The target is a STAS/SEC14 domain-containing protein from Hyphomicrobiales, or possibly one domain of it: MIEVLSAPDNIAAFRVAGTVTASDYDQIIPAIEEKLSDHEDIGILADLTGFEDMTGDALRRDLEYGLSKLGEFHRFKRAAVITDKQ

The starting binder is this nanobody, numbered sequentially along its chain: QVQLQESGGGLVQSGGSLRLSCAASRNIARYGVVGWYRQAPGNQRELVASITHLGFIKYVDSVKGRFTISRDIAENTVYLQMNSLNPEDTAVYYCKGLVLEGGDIVDYWGKGTQVTVSS

Folding the sequences together gives this model.
Amino acid sequence: MIEVLSAPDNIAAFRVAGTVTASDYDQIIPAIEEKLSDHEDIGILADLTGFEDMTGDALRRDLEYGLSKLGEFHRFKRAAVITDKQ
Amino acid sequence: QVQLQESGGGLVQSGGSLRLSCAASRNIARYGVVGWYRQAPGNQRELVASITHLGFIKYVDSVKGRFTISRDIAENTVYLQMNSLNPEDTAVYYCKGLVLEGGDIVDYWGKGTQVTVSS
Repeated sequence: MIEVLSAPDNIAAFRVAGTVTASDYDQIIPAIEEKLSDHEDIGILADLTGFEDMTGDALRRDLEYGLSKLGEFHRFKRAAVITDKQ
Repeated sequence: QVQLQESGGGLVQSGGSLRLSCAASRNIARYGVVGWYRQAPGNQRELVASITHLGFIKYVDSVKGRFTISRDIAENTVYLQMNSLNPEDTAVYYCKGLVLEGGDIVDYWGKGTQVTVSS
């Protein structure tokens, strides 16, 4: 399950809970692409405090998206994560 | 094909820290999921930490709060920062990368780096 969070225009921010599915990636990817259409470079912020696992289909979507962005990774300036600390 | 090389292993005292690096001959951090696995003598290889292309991170419970996985796109490297090490962390640590080739998910493993934690 994924919730898109409010963030500055050049940051795509998400909260993640439980098991991530391919359907969750169908929400994440358009949100990222919208930010990229408006900005040369963006950041990604992920709140992973509730993240537990991901499905094989979600893993495939992650790999497919990465391939589609092969020449454009410079546009992702920083990935920041919030995790449960001990 | 992706080739992975681990570095940063060694001997450290209990309570100490090490930083492992997994460098790829191709840009593995752009292609896929990267994970650290470890294998102690007599045990099965187990997942320690993984990070996806979008930065989704998973840790095994025994390392939560002590280990941090990160990706540096500019250096084409995935790191494992290991703090508060104890003798139970002693193992060979392997980097594994996943890539999508021709519609198939393909696994690539490094050769491993030894981490030894003395009491």

Every structure and binding effect described here is inferred by computation, and none has been observed experimentally.

What does Y31->F + F56->L do to the starting binder? The variant ranks about the same, so the start remains the current lead. In CDR2, F56 lies among the target's V16, V20, Y25, I28, L48 and F51, whereas leucine keeps only F51. In CDR1, position 31 loses a faint contact with target L63. The contacts do not explain why this loss of packing is tolerated.

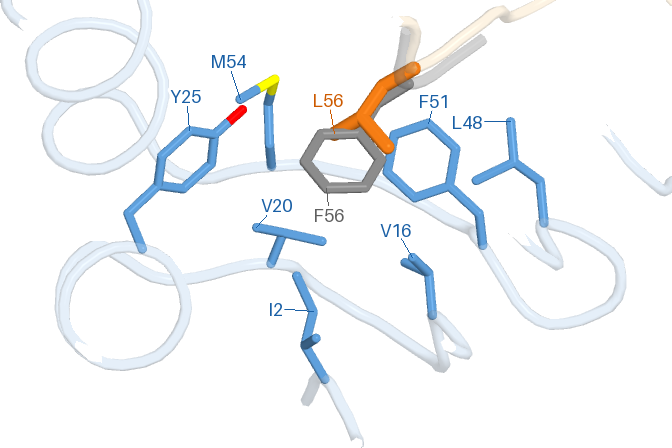
F56->L beside target V16, Y25, L48 and F51, with the old side chain gray, the new one orange and the target's residues blue. Only one of the repeated predictions is pictured each time, with dashes for its possible hydrogen bonds; the text follows the consensus of the predictions, so the two can differ.

How does K58->S fare? It is predicted to weaken binding. The CDR2 lysine forms a salt bridge with D53 in a target loop, and serine has neither the charge nor the reach to replace it. The variant cannot be placed reliably on the target, so that loss is only the likely cause.

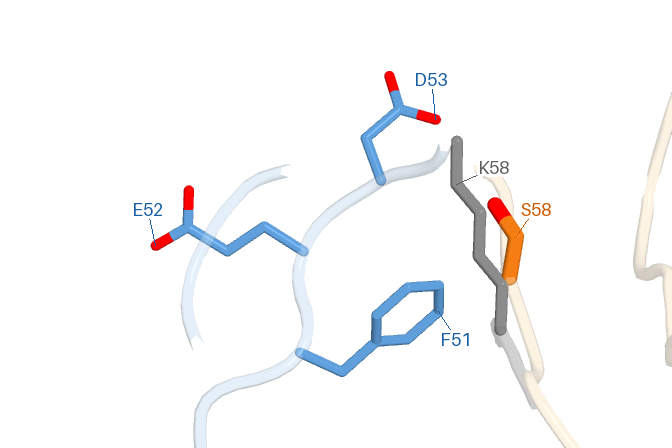
K58->S near target F51, E52 and D53.

And Y31->L + K58->P? This pair ranks lower, with an uncertain binding mode. Proline cannot pair with target D53 either, and it restricts the backbone. Y31 has little contact to lose, which casts suspicion on position 58, though its effect is not isolated here.

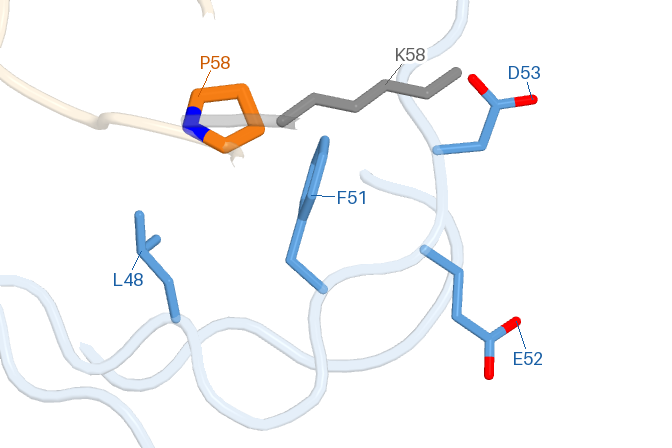
K58->P near target L48, F51 and D53.

What comes of G32->W + L100->M + G103->R? The combination is expected to reduce affinity and yields no dependable model of the complex. In the lead's CDR3, L100 rests on target L63, E64 and L67, and G103 makes a backbone hydrogen bond to R60. An arginine there might repel R60, while tryptophan might crowd the spot where CDR1's G32 grazes L63.

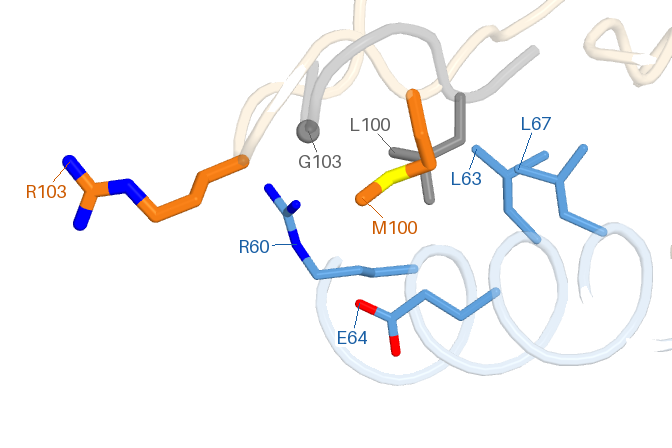
L100->M and G103->R by target R60, L63, E64 and L67.

What happens with F56->V? The variant ranks lower, and its position on the target is unresolved. Valine is hydrophobic but short and branched close to the backbone, so it probably cannot reach far into the target pocket around Y25, L48 and F51.

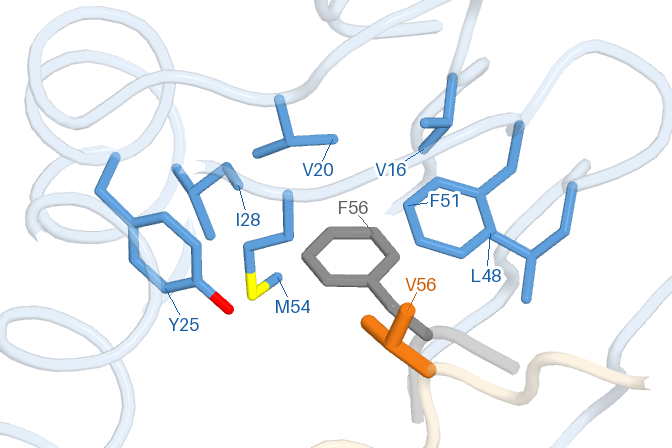
F56->V among target V16, Y25, L48 and F51.

How about N27->V + F56->I + I57->W? Weaker binding is predicted, again without a trustworthy structure. Isoleucine branches as valine does and may suit the pocket poorly, but tryptophan also adds bulk where the binder's I57 meets V81 on a target strand. N27, in CDR1, has no stable contact to give up. The causes cannot be separated.

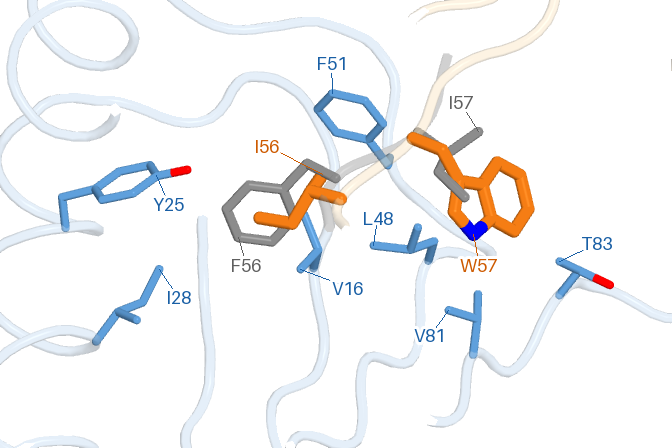
F56->I and I57->W near target Y25, F51 and V81.

What is the effect of G55->Y? It is expected to enhance affinity, and the variant becomes the current lead. The CDR2 glycine only skims target L48 and V81, while tyrosine settles against I44 and A79 on the target's strands. The ring appears to fill hydrophobic space that glycine leaves empty.

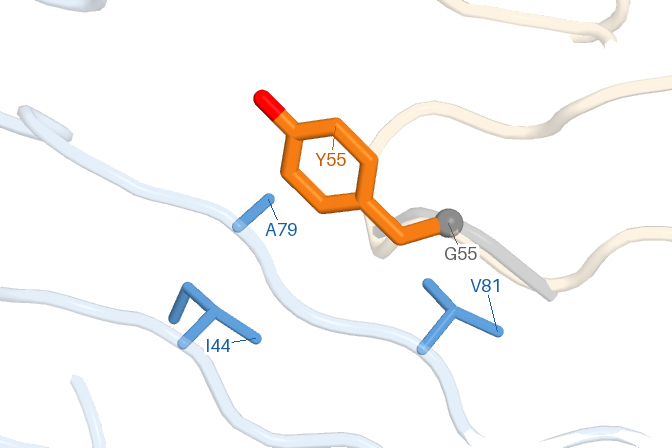
G55->Y beside target I44, A79 and V81.

Where does R30->E + H53->N + V99->R rank? It ranks higher, and all three substitutions carry forward. CDR1's position 30 stays against target L70 despite the charge reversal. In CDR2, asparagine keeps histidine's hydrogen bonds to the target's helical D62 but loses F73. CDR3's position 99 remains marginal to L63. These contacts offer no clear reason for the gain.

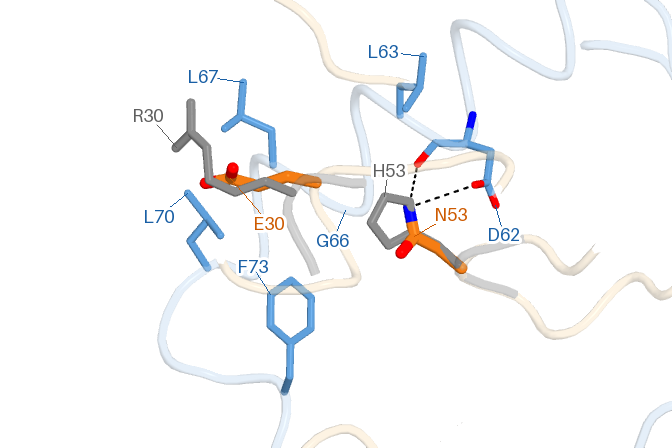
H53->N and R30->E near target D62, G66, L70 and F73.

What follows from N27->L + Y31->D + Y55->W? The variant ranks lower despite added contacts. The binder's position 27, which by now touches target L70, keeps that contact, D31 meets G66 and L70, and W55 adds F76 to I44 and A79. Putting a charged aspartate against nonpolar surface may be costly, but that is conjecture.

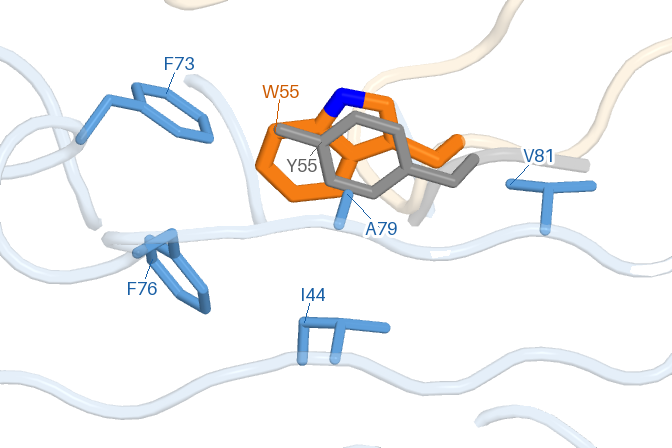
Y55->W among target I44, F73, F76 and A79.

What does L54->G do? It is predicted to weaken binding sharply. This CDR2 leucine nestles among Y25, I28, I32 and Y65 on the target's helices, and glycine keeps only the backbone hydrogen bond to D62. The binder's N53 also loses some bonds to D62, and N27 leaves L70, suggesting that the leucine steadies the wider interface.

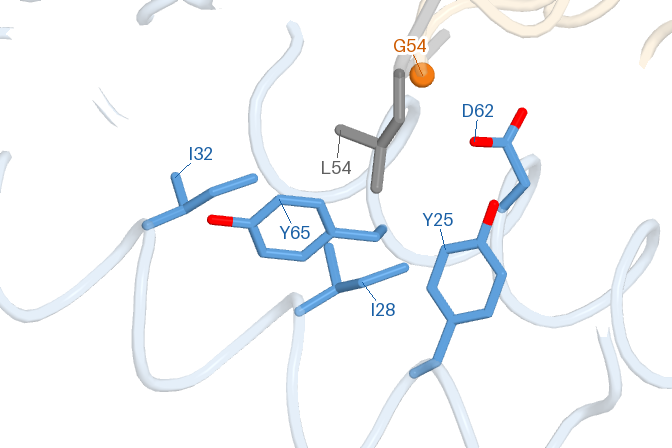
L54->G facing target Y25, I28, I32 and Y65.

How does N53->G + Y55->I + F56->L compare? It ranks far lower. G53 retains just one backbone bond to target D62, I55 keeps I44 but trades A79 for A46, and L56 holds only F51 and M54. The binder's L54 also shifts from Y25 and I32 toward F73 and F76. Shrinking three nearby side chains together seems to unseat CDR2.

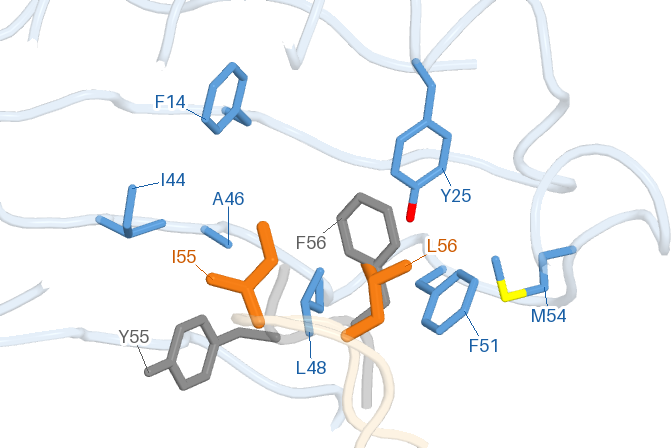
F56->L and Y55->I near target I44, A46, F51 and M54.

What about T52->R + L98->M? A large drop in affinity is expected, and no convincing arrangement emerges. The small CDR2 threonine fits against target M54 and D62, where arginine may be too bulky despite its complementary charge. L98, in CDR3, only brushes L59 and L63, but its substitution could contribute.

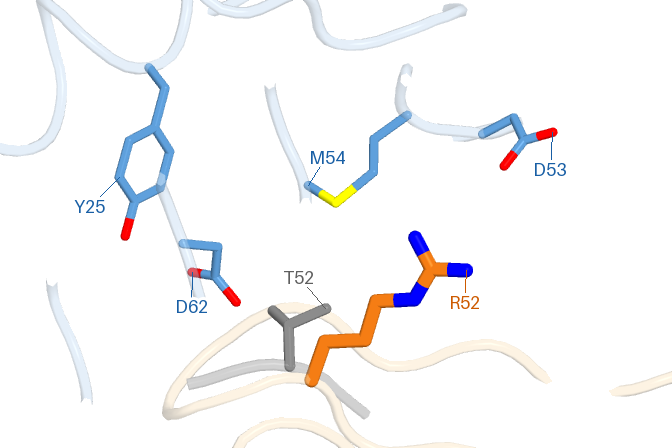
T52->R near target Y25, D53, M54 and D62.

What happens on making L54->M? The variant ranks lower. Methionine preserves the backbone bond to target D62 and the contacts with Y25, I32 and Y65, but loses I28. It costs less than glycine, so hydrophobic bulk seems to matter, with leucine's branched shape the closer fit.

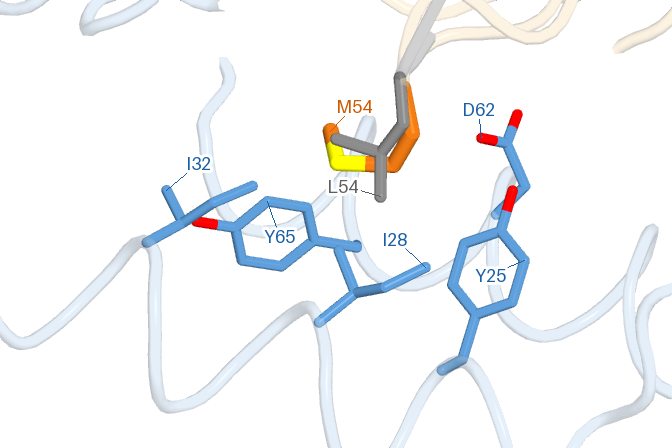
L54->M among target Y25, I28, I32 and Y65.

And L54->E + K58->D + L98->I? Binding is predicted to be much weaker, and the complex cannot be modelled with confidence. Glutamate would bring charge into leucine's hydrophobic pocket, and aspartate would face target D53 with a like charge. Either could outweigh the change at lightly engaged position 98.

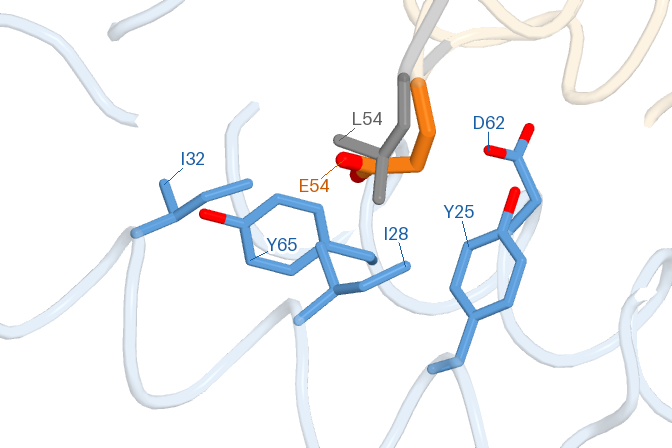
L54->E, with the variant overlaid on the earlier design's pose, near target Y25, I28, I32 and Y65.

What results from V33->G + L54->P + L98->A? This variant ranks much lower and has no well-defined placement. Proline lacks leucine's reach and has no backbone NH to donate, so it may disturb both the pocket and the bonding to target D62. The other substitutions trim CDR1 and CDR3 side chains beside target L59.

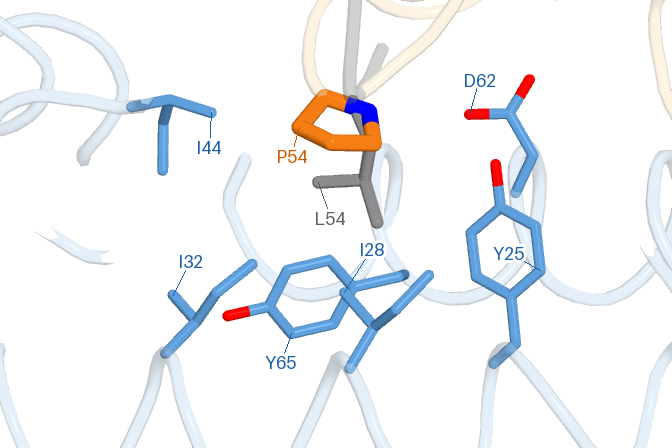
L54->P near target Y25, I32, D62 and Y65.

How does the CDR1 pair A29->I + V33->A fare? It is predicted to strengthen binding and becomes the current lead. A29 makes no lasting contact, but isoleucine reaches target G66, L70 and F73, plausibly outweighing position 33's looser hold on L59. The binder's E30 and L100 gain L67, and framework K64 pairs with target D84. Meanwhile L100 leaves L63 and E64, and N53 loses one bond to D62.

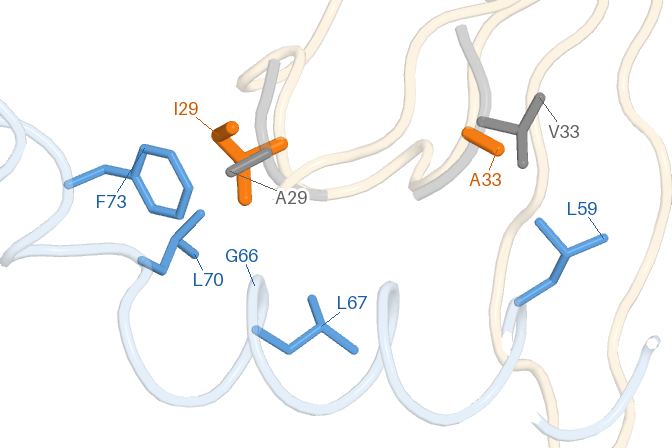
A29->I and V33->A near target L59, G66, L70 and F73.

What does E30->S change? It is expected to reduce affinity substantially. Glutamate lies along target L67 and L70, whereas serine makes no stable contact. The binder's I29 also loses G66 and F73, and the K64 salt bridge disappears, despite some gains elsewhere. Since arginine also reaches L70, length may matter more than charge here.

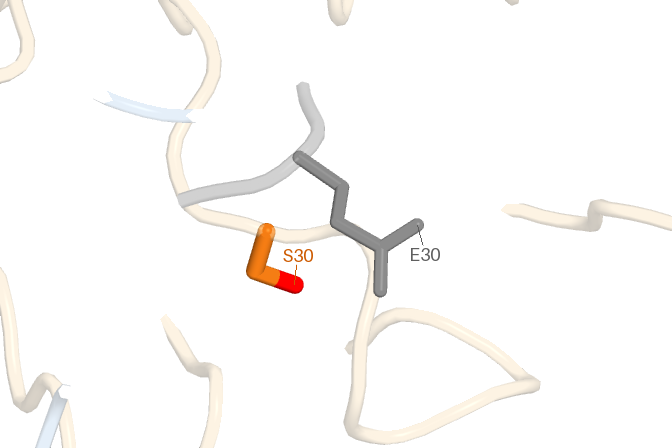
E30->S, with the old binder overlaid on the new pose and no target residue close enough to draw.

What is the result of Y55->W + F56->L + I105->V? The variant ranks higher and takes over as the current lead. Tryptophan adds target F73 and F76 to I44 and A79. Leucine gives up V16, I28 and L48 but touches V20, Y25, F51 and M54, while CDR3's position 105 stays on R60. The larger ring and smaller neighbor may complement each other. Both also appear separately in lower-ranking variants, so context seems important.

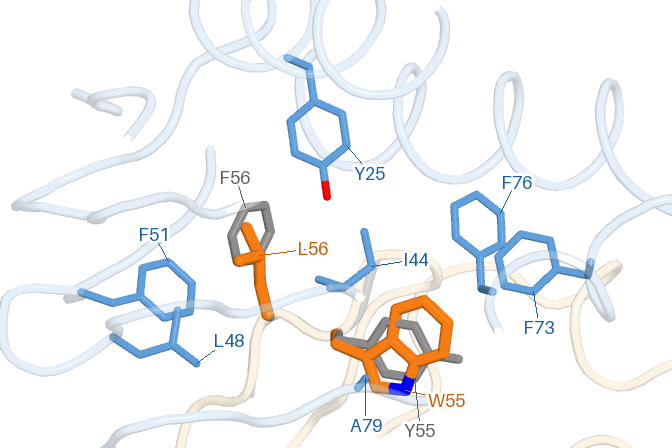
F56->L and Y55->W among target Y25, I44, F51, F73 and F76.

What does G32->R + A33->T bring? It ranks far lower, with no reliable binding mode. Both small CDR1 residues sit lightly against the target stretch containing L59, D62 and L63. Arginine may find too little room, as tryptophan may have earlier, though neither is tested alone.

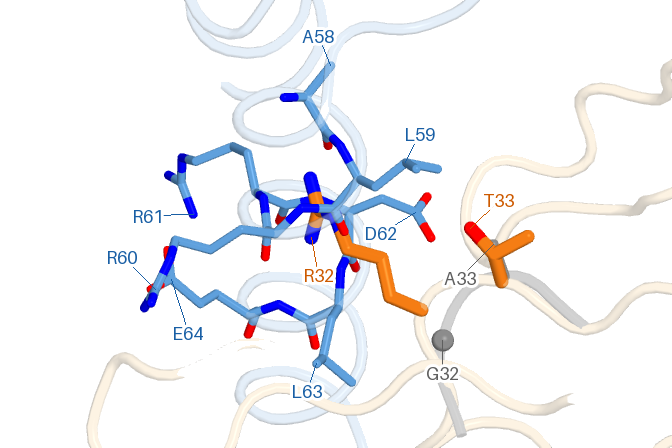
G32->R and A33->T, with the variant overlaid on the earlier design's pose, near target L59, D62 and L63.

The best design overall carries A29->I + R30->E + V33->A + H53->N + G55->W + F56->L + V99->R + I105->V. It ranks far higher than the start, and its interface is predicted with confidence: QVQLQESGGGLVQSGGSLRLSCAASRNIIEYGAVGWYRQAPGNQRELVASITNLWLIKYVDSVKGRFTISRDIAENTVYLQMNSLNPEDTAVYYCKGLRLEGGDVVDYWGKGTQVTVSS

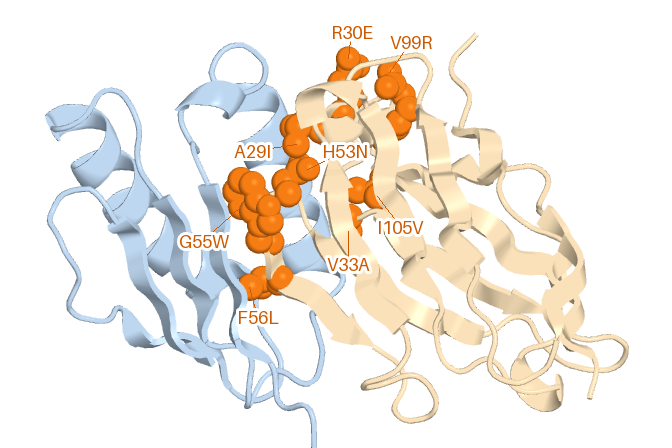
The whole final complex, with the target pale blue, the binder pale orange and side chains that differ from the start as orange spheres.

What does this target want from a binder? The predictions favor a hydrophobic CDR2 core: leucine at 54 against target Y25, I32 and Y65, a large aromatic at 55 against I44 and A79, and phenylalanine or leucine at 56 beside F51. Around it, they favor T52 and N53 hydrogen bonding to target D62, and K58 pairing with D53. In CDR1, they favor a hydrophobic residue at 29 and a long side chain at 30 to cover the target's L70 region, while CDR3 keeps contact with L67 and R60.

The predictions argue against replacing the binder's L54, removing the positive charge at 58, shortening 30 to serine, or putting valine at 56. Bulky residues at 32, 52 and 103 and isoleucine at 56 also look unfavorable, though that evidence comes only from combined substitutions.